User: The target is the regulatory protein ArsR from Hyphomicrobiales, possibly just one domain of it, and the binder is an 81-residue minibinder.

Target sequence: MKIVLDKSSTETVADLAQLGIDDEAAARICAALGHPVRIRIIRQLMMEDACCCKDIVGKLDLAQSTVSQHLKVLVQAGLIDYRPERQSSRYSVNWQQLNAVRTHFASFKSRCCG

Starting binder: SLEREEQRLKANIRTFRRIIRILQEEIRKLEEELKEIEGGEGEAARKLRRMIDRLKDFLELFKDILEFFKKAREQVIKEMQ

Co-folded model of the target and the binder:
Amino acid sequence: MKIVLDKSSTETVADLAQLGIDDEAAARICAALGHPVRIRIIRQLMMEDACCCKDIVGKLDLAQSTVSQHLKVLVQAGLIDYRPERQSSRYSVNWQQLNAVRTHFASFKSRCCG
Amino acid sequence: SLEREEQRLKANIRTFRRIIRILQEEIRKLEEELKEIEGGEGEAARKLRRMIDRLKDFLELFKDILEFFKKAREQVIKEMQ
Repeated sequence: MKIVLDKSSTETVADLAQLGIDDEAAARICAALGHPVRIRIIRQLMMEDACCCKDIVGKLDLAQSTVSQHLKVLVQAGLIDYRPERQSSRYSVNWQQLNAVRTHFASFKSRCCG
Repeated sequence: SLEREEQRLKANIRTFRRIIRILQEEIRKLEEELKEIEGGEGEAARKLRRMIDRLKDFLELFKDILEFFKKAREQVIKEMQ
């Protein structure tokens, strides 16, 4: 089943991200984080604050198609943001989403076994 | 099935342990670089400190996720018995 968002839903999604994430979103994010190449991409974006695909390809010494596939997974998981620019596409870390994920898993640590 | 879920959790645990080791090594390397320029209080040292802090936060997230998977696996193993 395909999830379809309209423009008014975009603001609602941002509000829900501030309220935390549910277990399904947490599972998708963990799957996205569970690949060493994607960790390398995130690390590169943390170092540069924002990068285009060509910069990432050059730094990782991987095929552009491979890097693009991993970037798509990270964008779909909400871990990085995509911003089209005139001559290039820029990617950056979604710090709000990372904080929400951190808070989600931290809540498990602070609770006794339930 | 419970056996399939246990195997998925086991694979996730293995993967996240590997990523934790990678992040720990990266942090150690950056901390070593920072010591080499500790006398320089310029922009390069400040950027390196910020990167180290970001990676440490990222590392703590992976440690939290790993612990969650380990506890989930323990629960599944109990249910299989």

What does the site look like?

Advisor: It is mostly helical and largely nonpolar. The binder's first helix lies against target residues including L33, G34 and I39, while its second runs from target M46 and W95 to F105 and F108. Target R43, D49, R102 and K109 offer salt bridges. All structures and binding outcomes here come from computation, not measurement.

User: Each trial starts from the running best. What happens with I to R at position 19?

Advisor: Predicted binding is far weaker. Binder I19, in the first helix, rests against target G34 and I39, and with arginine no reliable complex emerges. A long, charged side chain probably suits this nonpolar spot badly.

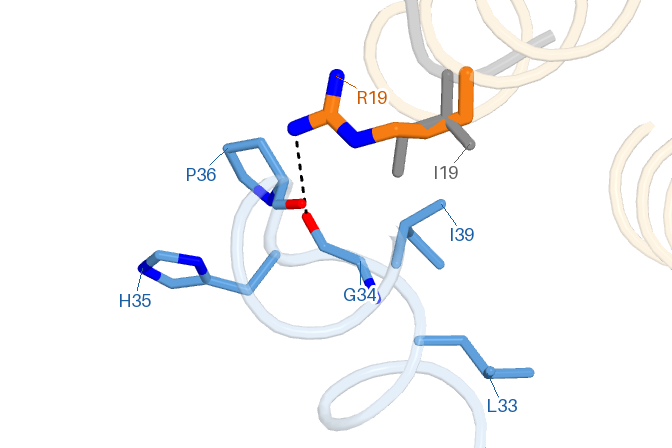
I to R at position 19 near target G34 and I39, with the old side chain gray, the new one orange and target residues blue. These views use one predicted model apiece and draw its polar contacts as dashes; a bond that most other predictions lack is treated as absent in the text.

User: And T to A at position 15?

Advisor: The swap is predicted to be damaging. Binder T15 sits against target G34, which alanine only grazes. Glycine has no side chain, so the binder may need threonine's extra reach to meet it.

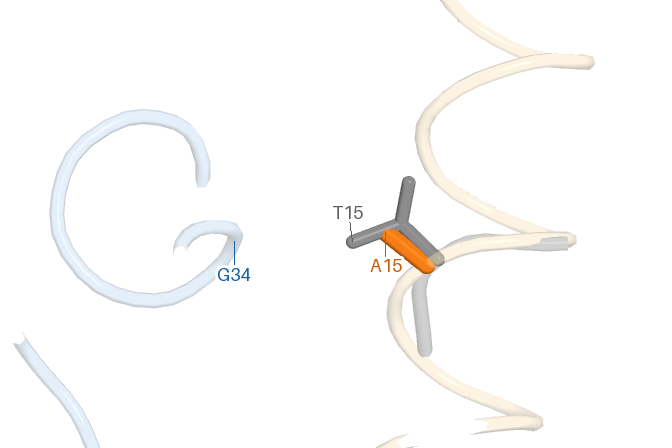
T to A at position 15, beside target G34.

User: What about F to M at position 69?

Advisor: That makes a poorer predicted binder. Binder F69, in the second helix, covers target C30, and the variant cannot be placed with confidence. Flexible methionine may be an inadequate substitute for a broad, rigid ring.

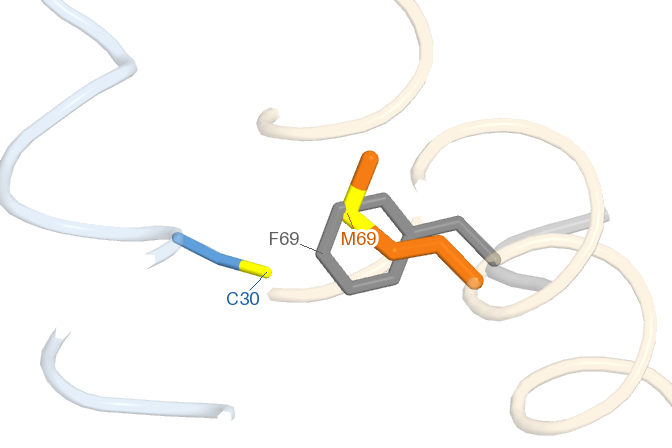
F to M at position 69, beside target C30.

User: How about D to E at position 57 together with F to W at position 62?

Advisor: The pair is predicted to be severely damaging. Binder D57 forms a salt bridge with target R102, and binder F62 meets target L33 and I39. Both replacements are larger and might crowd the interface, but there is no dependable model, and this trial alone cannot separate them.

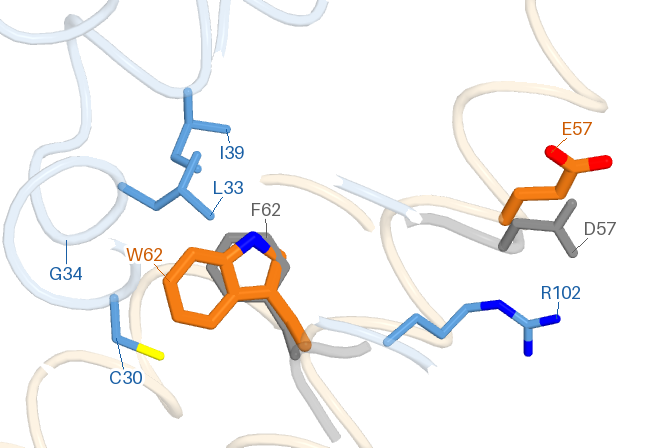
D to E at position 57 and F to W at position 62, with target L33, I39 and R102.

User: What does F to D at position 16 do?

Advisor: It leaves predicted binding much weaker. The ring of binder F16 lies over target C30, L33 and G34, whereas the variant finds no convincing fit. Burying aspartate's charge there without a partner would likely be costly.

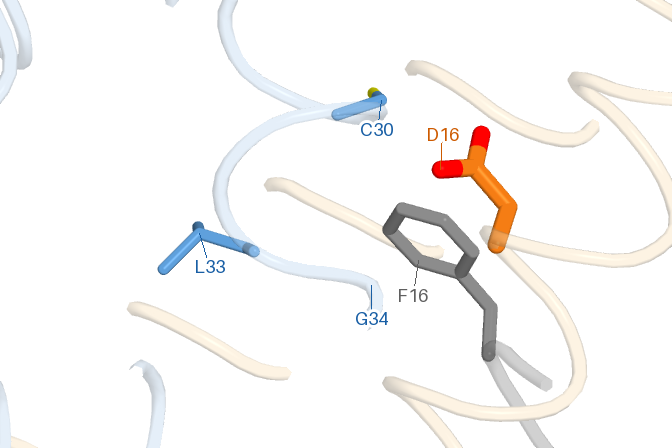
F to D at position 16, facing target C30, L33 and G34.

User: And D to E at position 57 alone?

Advisor: Predicted binding is weaker. Glutamate keeps the charge, yet the salt bridge with target R102 fades to a faint contact, so length seems to matter. The earlier pair fares worse still, suggesting that tryptophan at binder position 62 adds harm of its own.

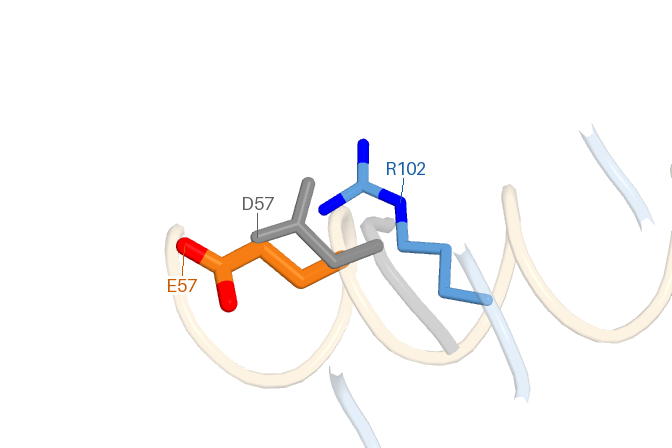
D to E at position 57, next to target R102.

User: What about F to N at position 62?

Advisor: It is predicted to be tolerated, with little change, and is not carried forward. Asparagine loses the ring's contact with target L33 and only brushes target I39. Apparently phenylalanine brings little net benefit here, despite touching both.

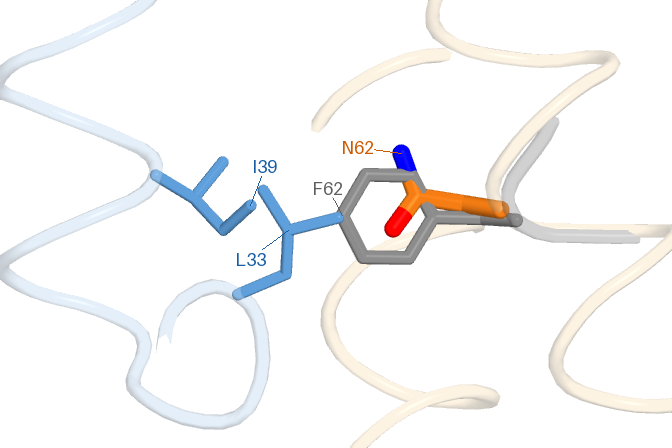
F to N at position 62, near target L33 and I39.

User: How does D to Q at position 64 fare?

Advisor: It gives a poorer predicted binder. Binder D64 leans on target F105 and forms a salt bridge with target K109. The variant's placement is uncertain, but neutral glutamine cannot make that charge pair, which may explain the loss.

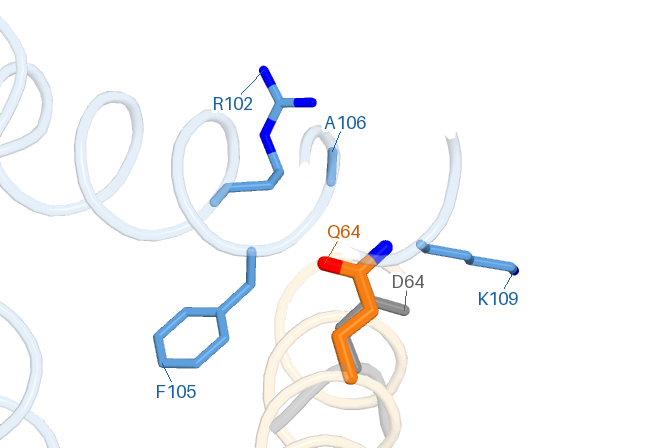
D to Q at position 64, with target F105 and K109.

User: And L to W at position 61 with I to V at position 65?

Advisor: Predicted binding is far weaker. Binder L61 fits against target V101 and R102, and binder I65 against target C30 and F105. The variant yields no trustworthy complex. Tryptophan may crowd one spot or valine leave a gap at the other, and neither can be singled out.

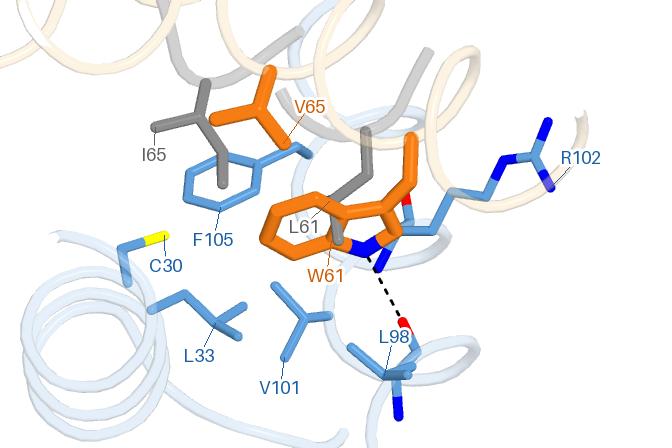
L to W at position 61 and I to V at position 65, among target C30, V101, R102 and F105.

User: What happens with F to I at position 62?

Advisor: The swap is predicted to be highly advantageous, and this design becomes the running best. Isoleucine touches target L33 and I39 more lightly than phenylalanine does, so the contacts don't explain the gain. Perhaps a compact nonpolar residue lets the surrounding interface settle, whereas aromatic rings are too bulky and asparagine's polarity cancels the benefit of its size.

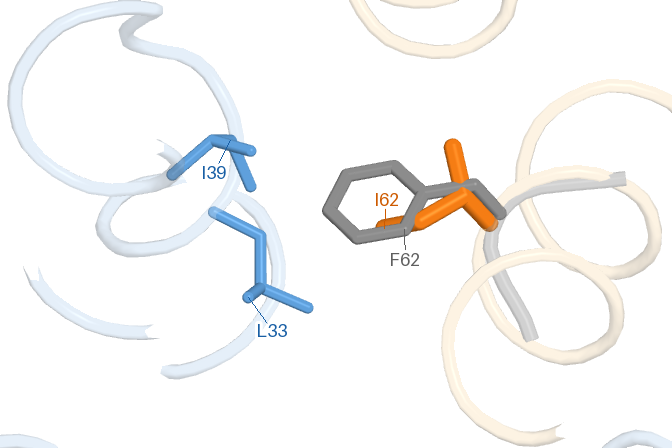
F to I at position 62 near target L33 and I39, with the old binder overlaid on the new pose.

User: What about D to L at position 57 plus E to F at position 60?

Advisor: The result is a much poorer predicted binder. Leucine gives up the salt bridge to target R102 and finds no lasting contact, while binder position 60 only skims that arginine before and after. Binder L55 also loses target R43. The missing charge pair is a plausible cause, though it isn't isolated.

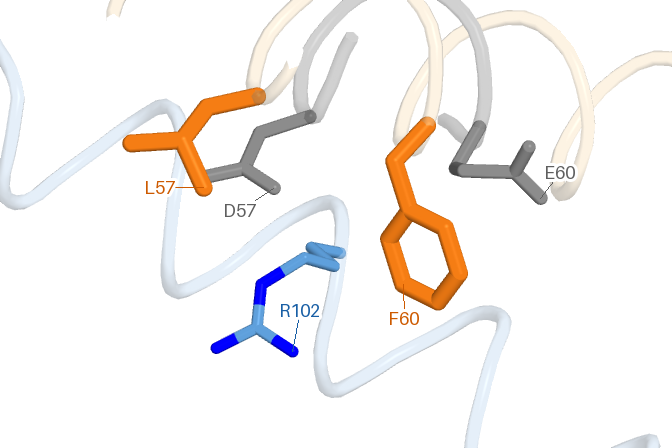
D to L at position 57 and E to F at position 60, around target R102.

User: And F to Y at position 58 with F to M at position 68?

Advisor: Together they are predicted to be very damaging. Binder F58 nestles among target L33, I39, I42 and M46, and binder F68 meets target F105 and F108. No reliable arrangement is found afterward. A buried hydroxyl, the loss of aromatic packing, or both could be responsible.

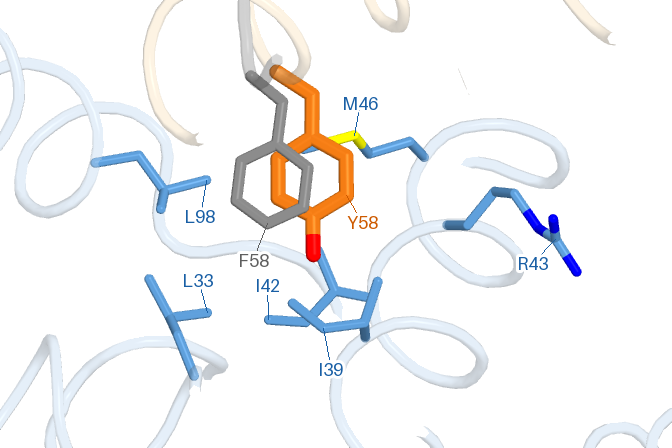
F to Y at position 58, amid target L33, I39, I42 and M46.

User: How does F to H at position 16 fare?

Advisor: Predicted binding is much weaker. In the running best, binder F16 presses on target L33 and G34, which histidine hardly reaches. Binder T15 shifts from target G34 to P36, and binder L55 loses target R43. With aspartate also damaging, this spot seems to need a large nonpolar group.

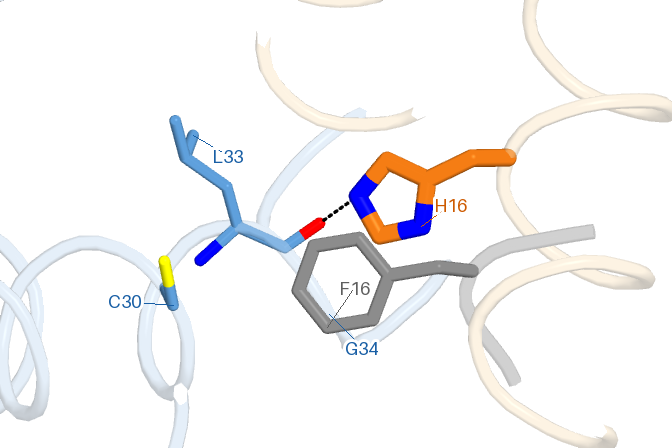
F to H at position 16, facing target C30, L33 and G34.

User: What about R to D at position 54?

Advisor: This is predicted to be strongly damaging. Binder R54 donates a hydrogen bond to the backbone of target M46 and lies against target W95. Aspartate keeps the tryptophan contact but loses the bond, and its negative charge may also be unwelcome near target D49.

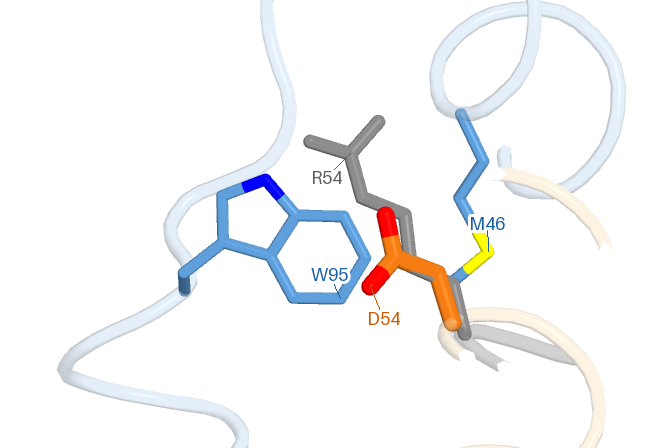
R to D at position 54, with target M46 and W95.

User: And L to F at position 30?

Advisor: It makes a poorer predicted binder. At this first-helix position, both side chains contact target M47, so the contacts offer no clear explanation.

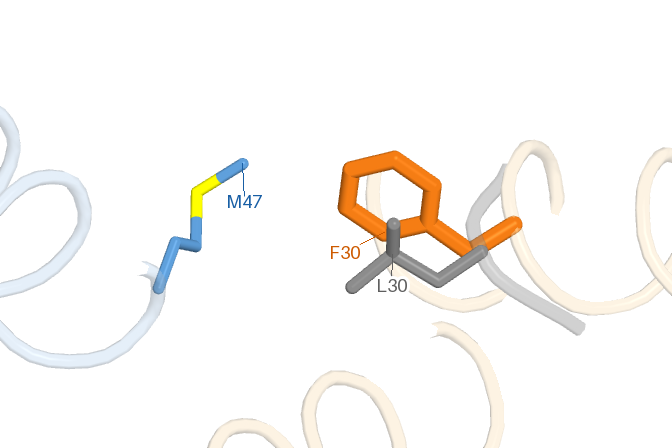
L to F at position 30, beside target M47.

User: What happens with R to M at position 54 and F to H at position 58?

Advisor: Predicted binding is far weaker, and the complex cannot be modelled confidently. Methionine cannot supply arginine's hydrogen bond to target M46, and histidine brings polarity to the patch around target I39 and I42. Either or both might account for the drop.

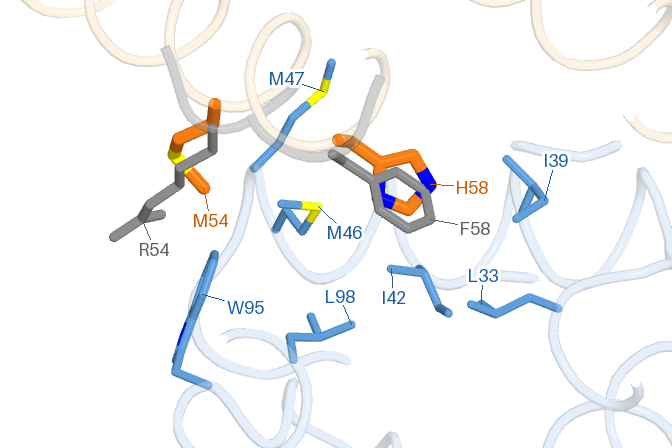
R to M at position 54 and F to H at position 58, with target I39, I42, M46 and W95.

User: How about M to Y at position 51?

Advisor: That gives a better predicted binder, which becomes the running best. Just before the swap, binder M51 in the second helix rests on target M47, while tyrosine spans target M46 and M47. Binder L23 also gains contact with target R43. The flat ring probably gives both methionines a broad surface to lie against.

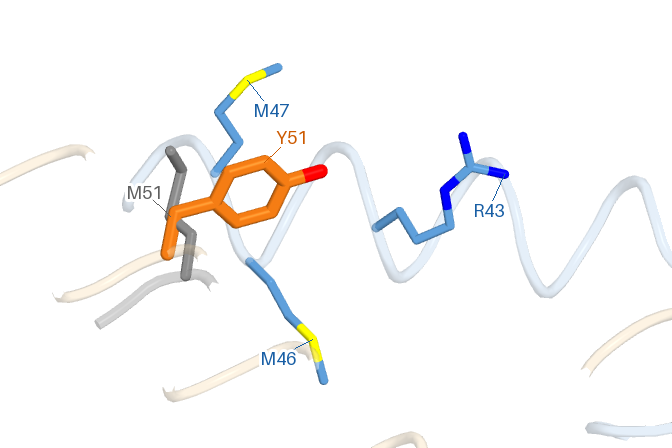
M to Y at position 51, near target R43, M46 and M47.

User: And I to M at position 22 with E to A at position 26?

Advisor: Predicted binding is stronger, and both swaps join the running best. Binder I22 only grazes target R43, whereas methionine settles on target P36. Alanine gives up binder E26's salt bridge to target R43, and binder I19 regains contact with target G34. Better nonpolar packing along the first helix may outweigh the lost bridge, but neither swap can take the credit alone.

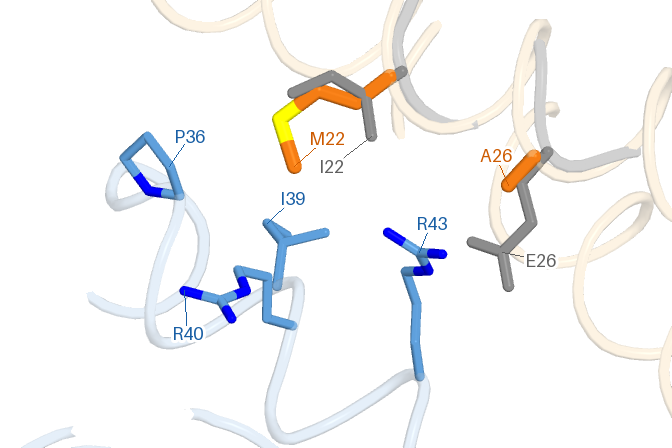
I to M at position 22 and E to A at position 26, with target P36 and R43.

User: What does R to M at position 18 do?

Advisor: It is predicted to be tolerated, with binding about level, so the running best keeps arginine. Methionine makes fuller contact with target P36, which binder R18 only brushes, yet the extra contact brings no evident gain.

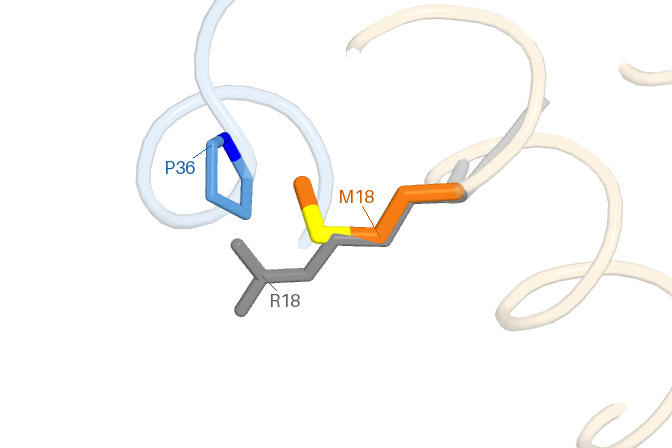
R to M at position 18, beside target P36.

User: Which design is best overall?

Advisor: It carries F to I at position 62, M to Y at position 51, I to M at position 22 and E to A at position 26. Its predicted binding is far stronger than the starting design's, and its interface is modelled with confidence.

Final binder: SLEREEQRLKANIRTFRRIIRMLQEAIRKLEEELKEIEGGEGEAARKLRRYIDRLKDFLELIKDILEFFKKAREQVIKEMQ

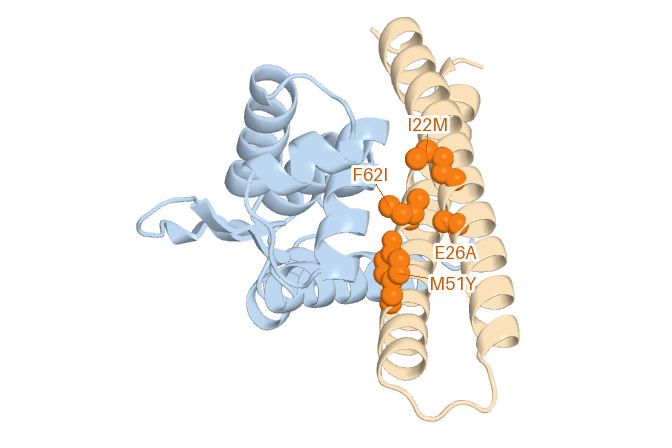
The whole final complex, with the target pale blue, the binder pale orange and side chains that differ from the start as orange spheres.

User: So what does this target want from a binder?

Advisor: The predictions favor a closely fitted nonpolar face. On the binder's first helix, that means T15, F16 and I19 over target L33, G34 and I39, with methionine at position 22, tried only alongside alanine at 26, reaching target P36. On the second, they favor a broad ring at 51 against the target's methionines and compact isoleucine at 62. Binder F58, L61, I65, F68 and F69 complete the face, though only F69 among these is tested alone.

Around that face, the predictions favor keeping binder R54 for the backbone of target M46 and the charge of target D49, and aspartates at binder positions 57 and 64 for target R102 and K109.

They disfavor charged or polar replacements at binder position 16, arginine at 19, a smaller residue at 15, charge reversal at 54, a longer acid at 57, a neutral amide at 64, and extra bulk at 30 and probably 62. More contact does not reliably mean stronger predicted binding, so size and chemistry have to suit each spot.